Designing a nanobody against a Streptomyces phage tail assembly protein

The surface this nanobody covers is mostly helical, a patch of leucine, methionine and other nonpolar side chains mixed with polar and charged ones. It belongs to a phage tail assembly protein from Streptomyces. Nothing here was measured: the structures and the outcomes are all computed predictions.

The target sequence is MNAVSFDDLMGEANEKYAALPLKTRAGKTVNLRSLAMLPKEGRKTAEVLLKSMNSEGNDDSDDGTDKAEKTIRDFLTVVADDSAAMRAEVKDYPLAVLMILVEKYSGGTQSGEASGSAA

The starting nanobody, 119 residues long, is DVQLVESGGGLVQAGGSLRLSCAASGFNLNFFNAYWGRQAPGKGREWVSGISPLDDDTAYASSVKGRFTISRDNAKNTLYLQMNNLKPEDTALYYCARGFKALPGMRYWGQGTQVTVSS

Modelled complex:
Amino acid sequence: MNAVSFDDLMGEANEKYAALPLKTRAGKTVNLRSLAMLPKEGRKTAEVLLKSMNSEGNDDSDDGTDKAEKTIRDFLTVVADDSAAMRAEVKDYPLAVLMILVEKYSGGTQSGEASGSAA
Amino acid sequence: DVQLVESGGGLVQAGGSLRLSCAASGFNLNFFNAYWGRQAPGKGREWVSGISPLDDDTAYASSVKGRFTISRDNAKNTLYLQMNNLKPEDTALYYCARGFKALPGMRYWGQGTQVTVSS
Repeated sequence: MNAVSFDDLMGEANEKYAALPLKTRAGKTVNLRSLAMLPKEGRKTAEVLLKSMNSEGNDDSDDGTDKAEKTIRDFLTVVADDSAAMRAEVKDYPLAVLMILVEKYSGGTQSGEASGSAA
Repeated sequence: DVQLVESGGGLVQAGGSLRLSCAASGFNLNFFNAYWGRQAPGKGREWVSGISPLDDDTAYASSVKGRFTISRDNAKNTLYLQMNNLKPEDTALYYCARGFKALPGMRYWGQGTQVTVSS
């Protein structure tokens, strides 16, 4: 049985946990990485931000609207492969656009149907 | 396309149990607050139970606390509601929903599954 290399393993990981490419209005492509592809500290930060996007309970009369919106922008910035470009792109997105982007990110990068299992 | 499909409803005797399922597609349930709600005949919608993303922090309406249990299977992208010790007043159309506190208009819900509890 042949040895595997880091490059082989990374190639397989990139295929299974593909990033969501976003073409910014400035023309640059920024890649929104799967949580599985983030460095450990970045992954922990992203997970904390995801939890804080949602208030405890389901009271939508909370003063947390601005906080939740900022948290969405911060989350997208953390998962991006170019934080500065991402921050610039999403700073003035309407909340509805932010939400659509999060939906696409969640469905595309975290489907849970990884096909590379040797089982 | 975002879709929520409820199942598992039916007719059950008081004191009985049912388990509802909500299969999600087009987004990853683990990235959003997810809820069960219900609507009894001639009444408005009632929030029943919610689960927060990632860490499975749960909340329950006082009328169901201790009898109902919400859970999520991330591998199947499916939300569950285990309903025990059912009462006639639990009779309702049960629906799952994805919500976001900061953007109530972006809530999405399924068509529902009917639960009928006979005395």

Residues are numbered sequentially along each chain, without an antibody numbering scheme. In the starting model, all three binding loops reach the target. From CDR1, F31 lies against target L35, L50, F75, Y105 and S106, while F32 meets target V102. From CDR2, L54 touches target E47 and L50, and D55 forms a salt bridge with target K51. From CDR3, R98 pairs with target E103, and F100 sits among target M53, N54, I72 and M99. Each candidate makes one substitution in the best design so far and is compared with it.

The first candidate, P53L in CDR2, scores below the starting design. The binder's proline rests against target N54, and with leucine there the nanobody can no longer be placed on the target with confidence. Proline is compact and restricts its own backbone, so leucine may loosen the loop, crowd a polar neighbor, or both. The proline stays.

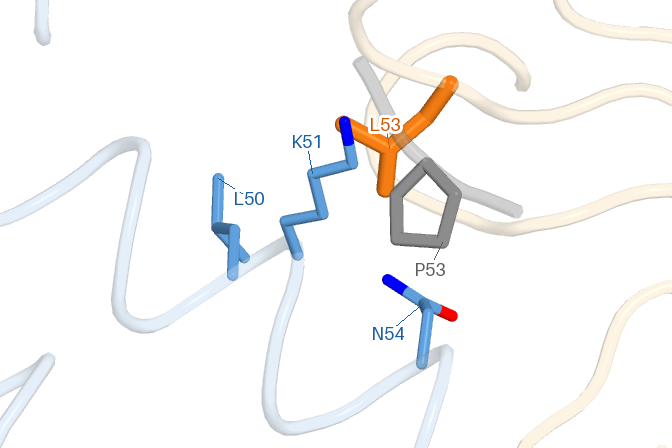
P53L near target L50, K51 and N54, with the old side chain in gray, the new one in orange and target residues in blue. In every panel, a dashed line is a polar contact in that particular model; the text goes by what most predictions agree on, which may be fewer bonds.

A102D, in CDR3, scores about level with the starting design. The alanine touches target A68, whereas the aspartate uses its backbone to form a hydrogen bond with target T65. A small nonpolar contact seems to be traded evenly for a polar one, and the new charge finds no salt bridge. The substitution is not kept.

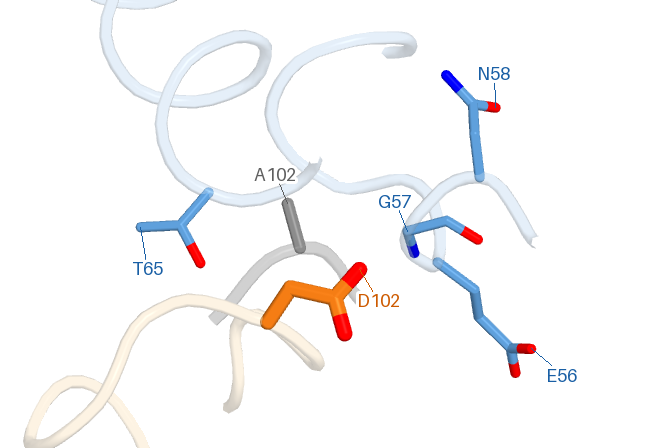
A102D, with the old binder laid onto the new pose, near target E56, G57, N58 and T65.

The calculation favors N30L, in CDR1, over the starting design. Neither asparagine nor leucine holds a steady contact with the target here, and elsewhere binder L103 loses its contact with target M99, so the contacts do not explain the gain. An effect on the shape of CDR1 is one possibility. The N30L design becomes the best so far.

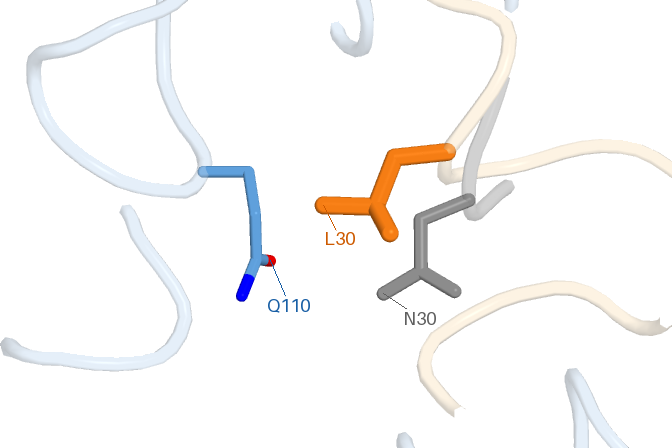
N30L in the binder's CDR1, shown with target Q110.

P53L is tried again, now with N30L present, and scores far below the best design so far. As before, replacing the proline that lies against target N54 leaves no reliable model of the complex. The change in CDR1 evidently does not make leucine acceptable in CDR2, and the candidate is dropped.

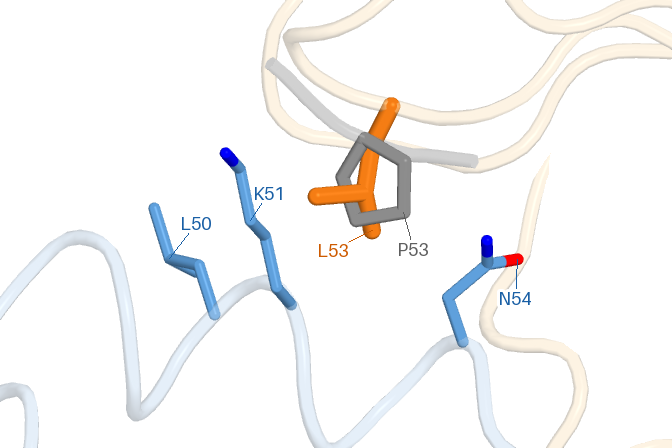
P53L on the N30L design, with target L50, K51 and N54.

N28H, in CDR1, scores above the best design so far. The asparagine lies against target S106, hydrogen bonding to it through its own backbone and also bonding to the serine's backbone. Histidine gives up the latter bond, keeps the rest, and extends its contact to target Q110. Its flat, polar ring plausibly covers more of this polar edge of the site than the smaller amide does. N28H is carried forward with N30L.

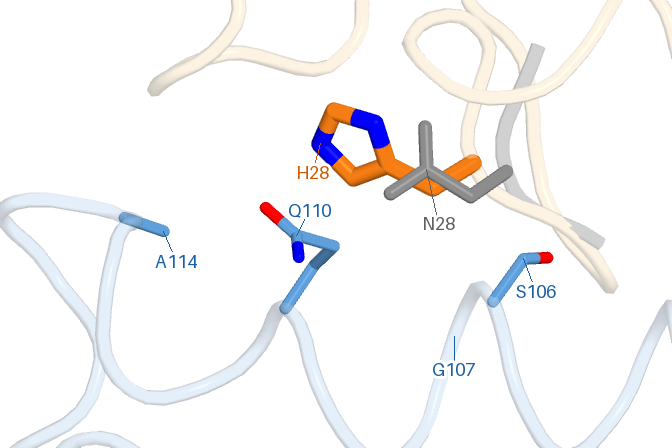
N28H beside target S106, G107, Q110 and A114.

At the same position, H28T is strongly disfavored by the calculation. Histidine's backbone hydrogen bond to target S106 and its contact with S106 and Q110 give way to an uncertain placement of the whole binder. Asparagine and histidine both carry a flat polar group beyond the first side-chain carbon, while threonine branches right at that carbon. It may therefore reach too little of the target or bend the loop differently. Histidine is retained.

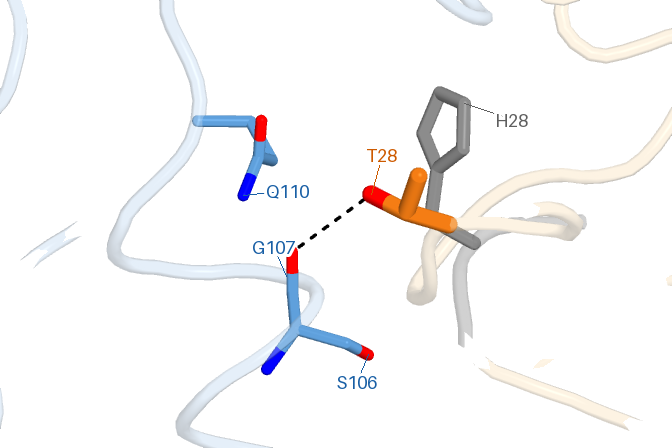
H28T beside target S106, G107 and Q110.

D57Q, in CDR2, is neither favored nor disfavored. The aspartate only grazes target K51, and glutamine makes no lasting contact. An acid near a lysine can look important, but it is binder D55 that forms the salt bridge with this lysine, which may be why the charge at 57 is dispensable. The design keeps D57.

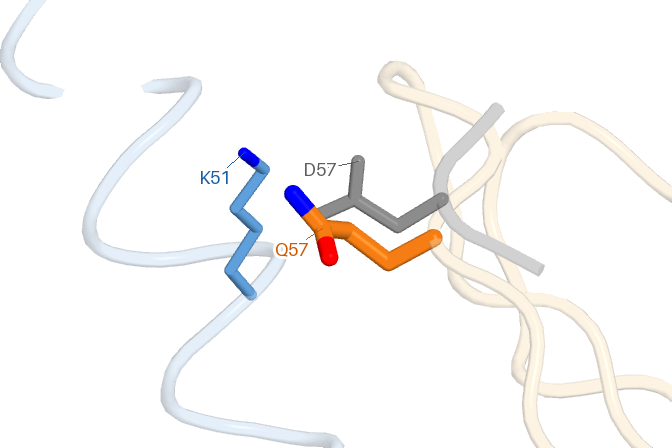
D57Q in the binder's CDR2, shown with target K51.

The CDR3 substitution L103F scores about the same as the best design so far. Leucine touches target T65, A68 and L95, and phenylalanine keeps these while adding target E69, I72 and M99. The contacts do not show why this wider coverage earns nothing, a reminder that touching more residues need not improve a design. Leucine remains.

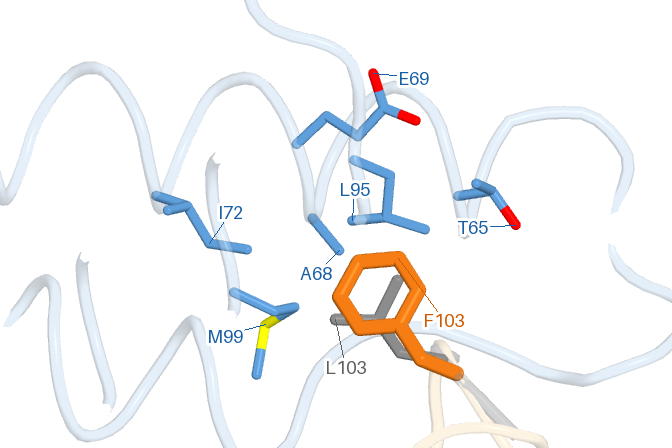
L103F among target T65, A68, E69, I72, L95 and M99.

With D57T, the calculation again shows no clear preference. Threonine loses the aspartate's glancing contact with target K51, and binder N33 loses a hydrogen bond to the backbone of target N54. Two differently shaped neutral residues have now matched aspartate, which suggests that binder position 57 contributes little. This one is not adopted either.

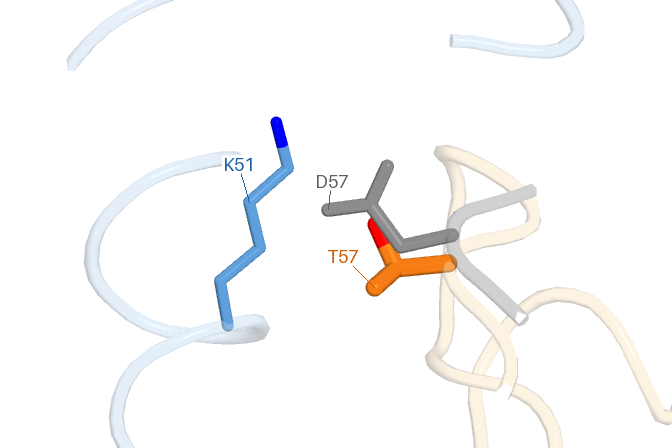
D57T in the binder's CDR2, shown with target K51.

F31L, in CDR1, scores far below the best design so far. At this stage the phenylalanine nestles against target L35, L50, Y105, S106 and Q110, and its backbone hydrogen bonds to target N54. The leucine variant has no dependable pose. Leucine is hydrophobic too, so the likely issue is size and shape: a broad, flat ring can span the target's leucines and tyrosine where a shorter, branched chain may not. F31 stays.

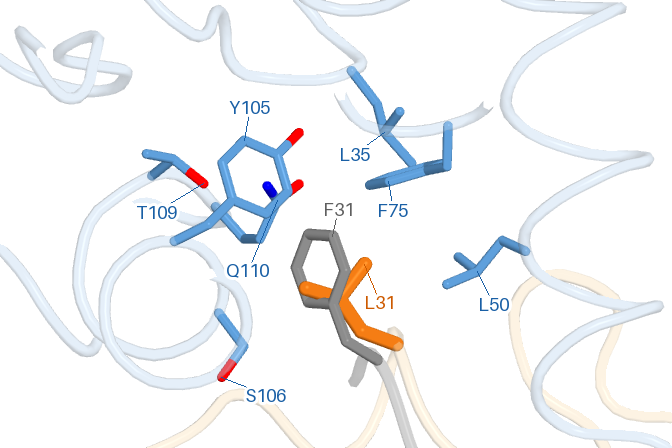
F31L among target L35, L50, F75, Y105, S106 and Q110.

The calculation also heavily disfavors the neighboring substitution, F32L. The binder's ring lies on target V102 and E103, and without it the predicted arrangement becomes unreliable. A phenylalanine face suits a valine and the nonpolar stem of a glutamate, and it may also help organize the binder's loops. The candidate is set aside.

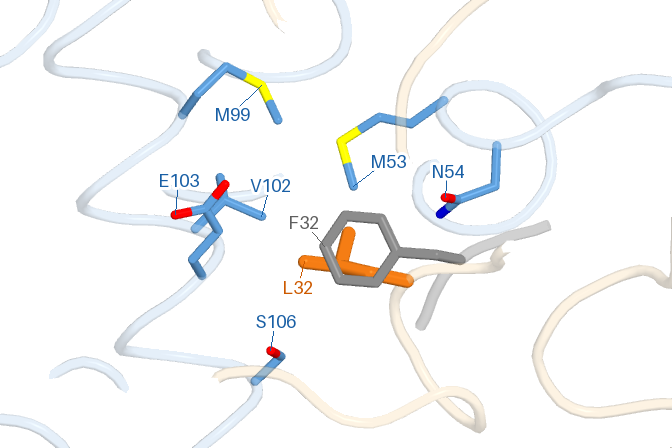
F32L near target M53, N54, M99, V102, E103 and S106.

L30H scores far below the best design so far. The leucine only brushes target Q110, yet the histidine variant cannot be placed with confidence. So slight a contact does not account for so large a fall. Leucine has now outscored both asparagine and histidine, which suggests that a nonpolar side chain here supports the conformation of CDR1. L30 is kept.

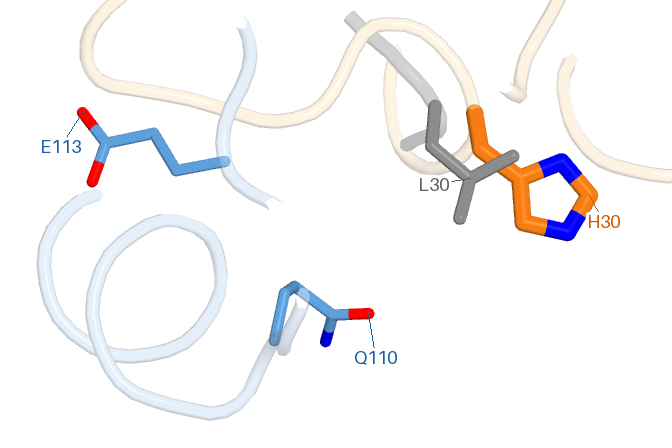
L30H near target Q110 and E113.

R98S, at the base of CDR3, comes out about even with the best design so far. Arginine lies against target E103 and forms a salt bridge with it, while serine has no steady contact. Binder Y108 now touches and hydrogen bonds to that glutamate, and binder N33 loses its bond to the backbone of target N54. The tyrosine may be compensating for the missing arginine, so the result need not mean that the salt bridge is worthless. R98 remains.

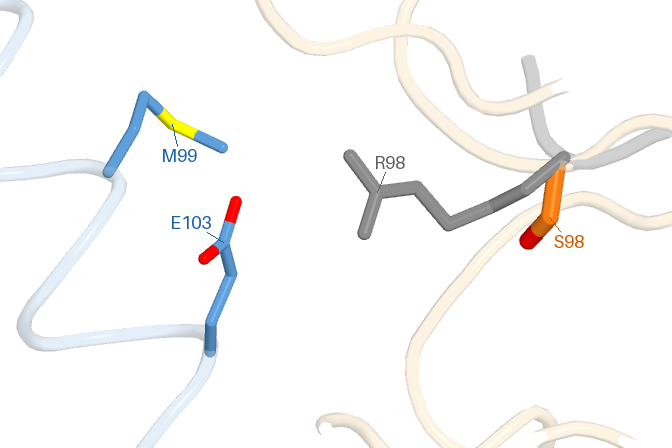
R98S opposite target M99 and E103.

Back in CDR2, P53W is sharply disfavored. Proline's contact with target N54 is replaced by a complex too uncertain to interpret. This agrees with both leucine candidates: the position seems to need proline's small size, its backbone restraint, or both. Since only larger residues have been tried, these explanations cannot be separated. The proline is retained.

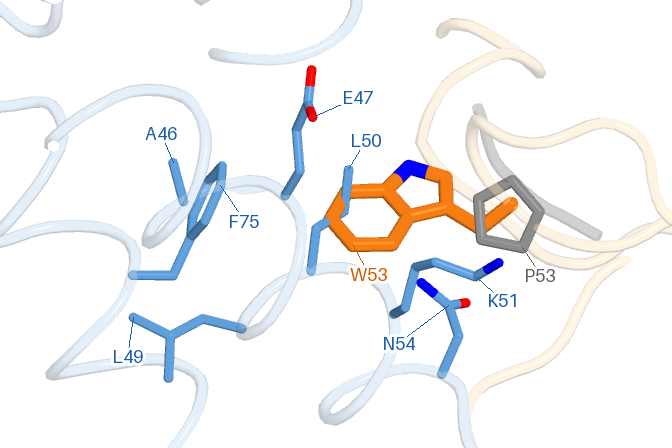
P53W, with the variant laid onto the earlier design's pose, near target E47, L50, K51, N54 and F75.

F32V scores far below the best design so far. Once more the ring covering target V102 and E103 is removed, and no trustworthy pose results. With leucine and valine both falling short, hydrophobic character alone appears insufficient at binder position 32, and the reach or flatness of the ring probably matters. F32 stays.

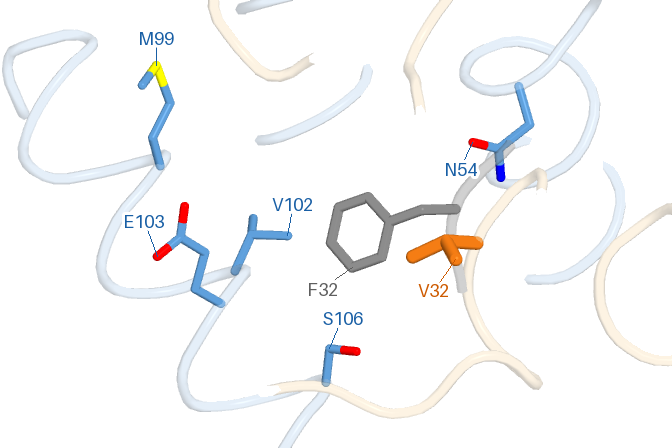
F32V near target N54, M99, V102, E103 and S106.

R107I, in CDR3, is favored by the calculation. Neither residue makes steady contact with the target, but the interface shifts elsewhere. Binder F100 gains contact with target L50, and binder K101 forms a backbone-to-backbone hydrogen bond with target M53. At target N54, the backbone-mediated bonds with binder F31 and N33 disappear, and a side-chain bond from N33 appears. Replacing a long, charged residue with a branched, nonpolar one may thus act indirectly, by changing how CDR3 sits. R107I joins N28H and N30L.

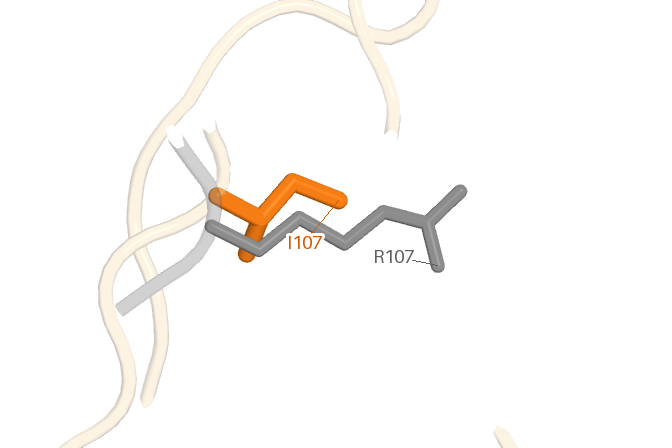
R107I in the binder's CDR3, with no target residue close enough to be drawn.

F100W, also in CDR3, scores above the best design so far. Phenylalanine at this stage touches target L50, M53 and M99. Tryptophan keeps these and also reaches target I72 and V102. All are nonpolar, and methionines are flexible enough to mold around a ring, so the larger indole plausibly fills this hydrophobic patch more completely. The substitution is kept.

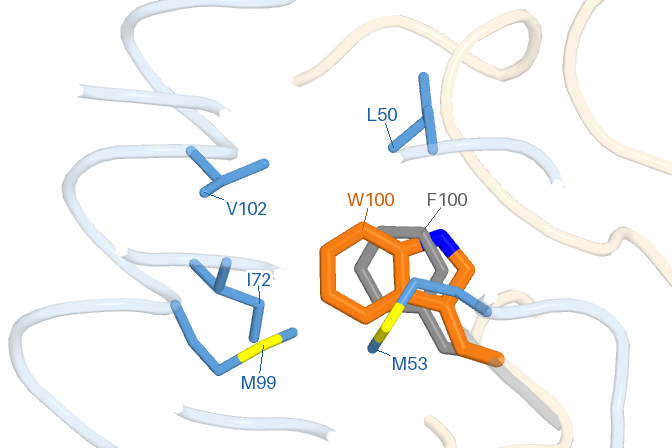
F100W among target L50, M53, I72, M99 and V102.

The best design overall is N28H/N30L/F100W/R107I. It scores far above the starting nanobody, and its interface is predicted with confidence.

Its sequence is DVQLVESGGGLVQAGGSLRLSCAASGFHLLFFNAYWGRQAPGKGREWVSGISPLDDDTAYASSVKGRFTISRDNAKNTLYLQMNNLKPEDTALYYCARGWKALPGMIYWGQGTQVTVSS

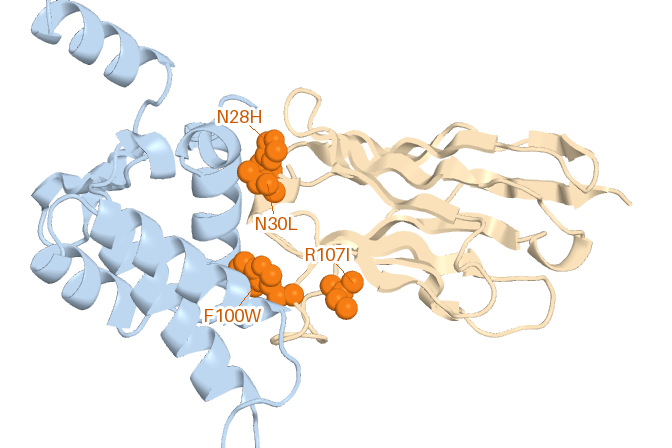
The whole final complex, with the target in pale blue, the binder in pale orange and the side chains of N28H/N30L/F100W/R107I as orange spheres.

The predictions favor a binder that covers this target's nonpolar helical surface with aromatic rings. Binder F31 lies against target L35, L50, F75 and Y105, binder F32 covers target V102, and binder W100 spans target L50, M53, I72, M99 and V102. Extra bulk is rewarded selectively, since tryptophan improves on phenylalanine at binder position 100 while leucine does as well as phenylalanine at 103.

Around that core, the predictions favor histidine at binder position 28, facing target S106 and Q110, and proline at binder position 53, beside target N54. They also favor nonpolar side chains at binder positions 30 and 107, leucine and isoleucine respectively, although these have little or no contact with the target. The case for charge is less clear. Binder D57 and R98 can each be replaced with little predicted effect, and the salt bridge from binder D55 to target K51 is present in the final model but untested.

The changes to avoid in the binder, according to the calculation, are smaller aliphatic residues in place of F31 or F32, bulky replacements for P53, threonine at 28, and the polar asparagine or histidine in place of L30.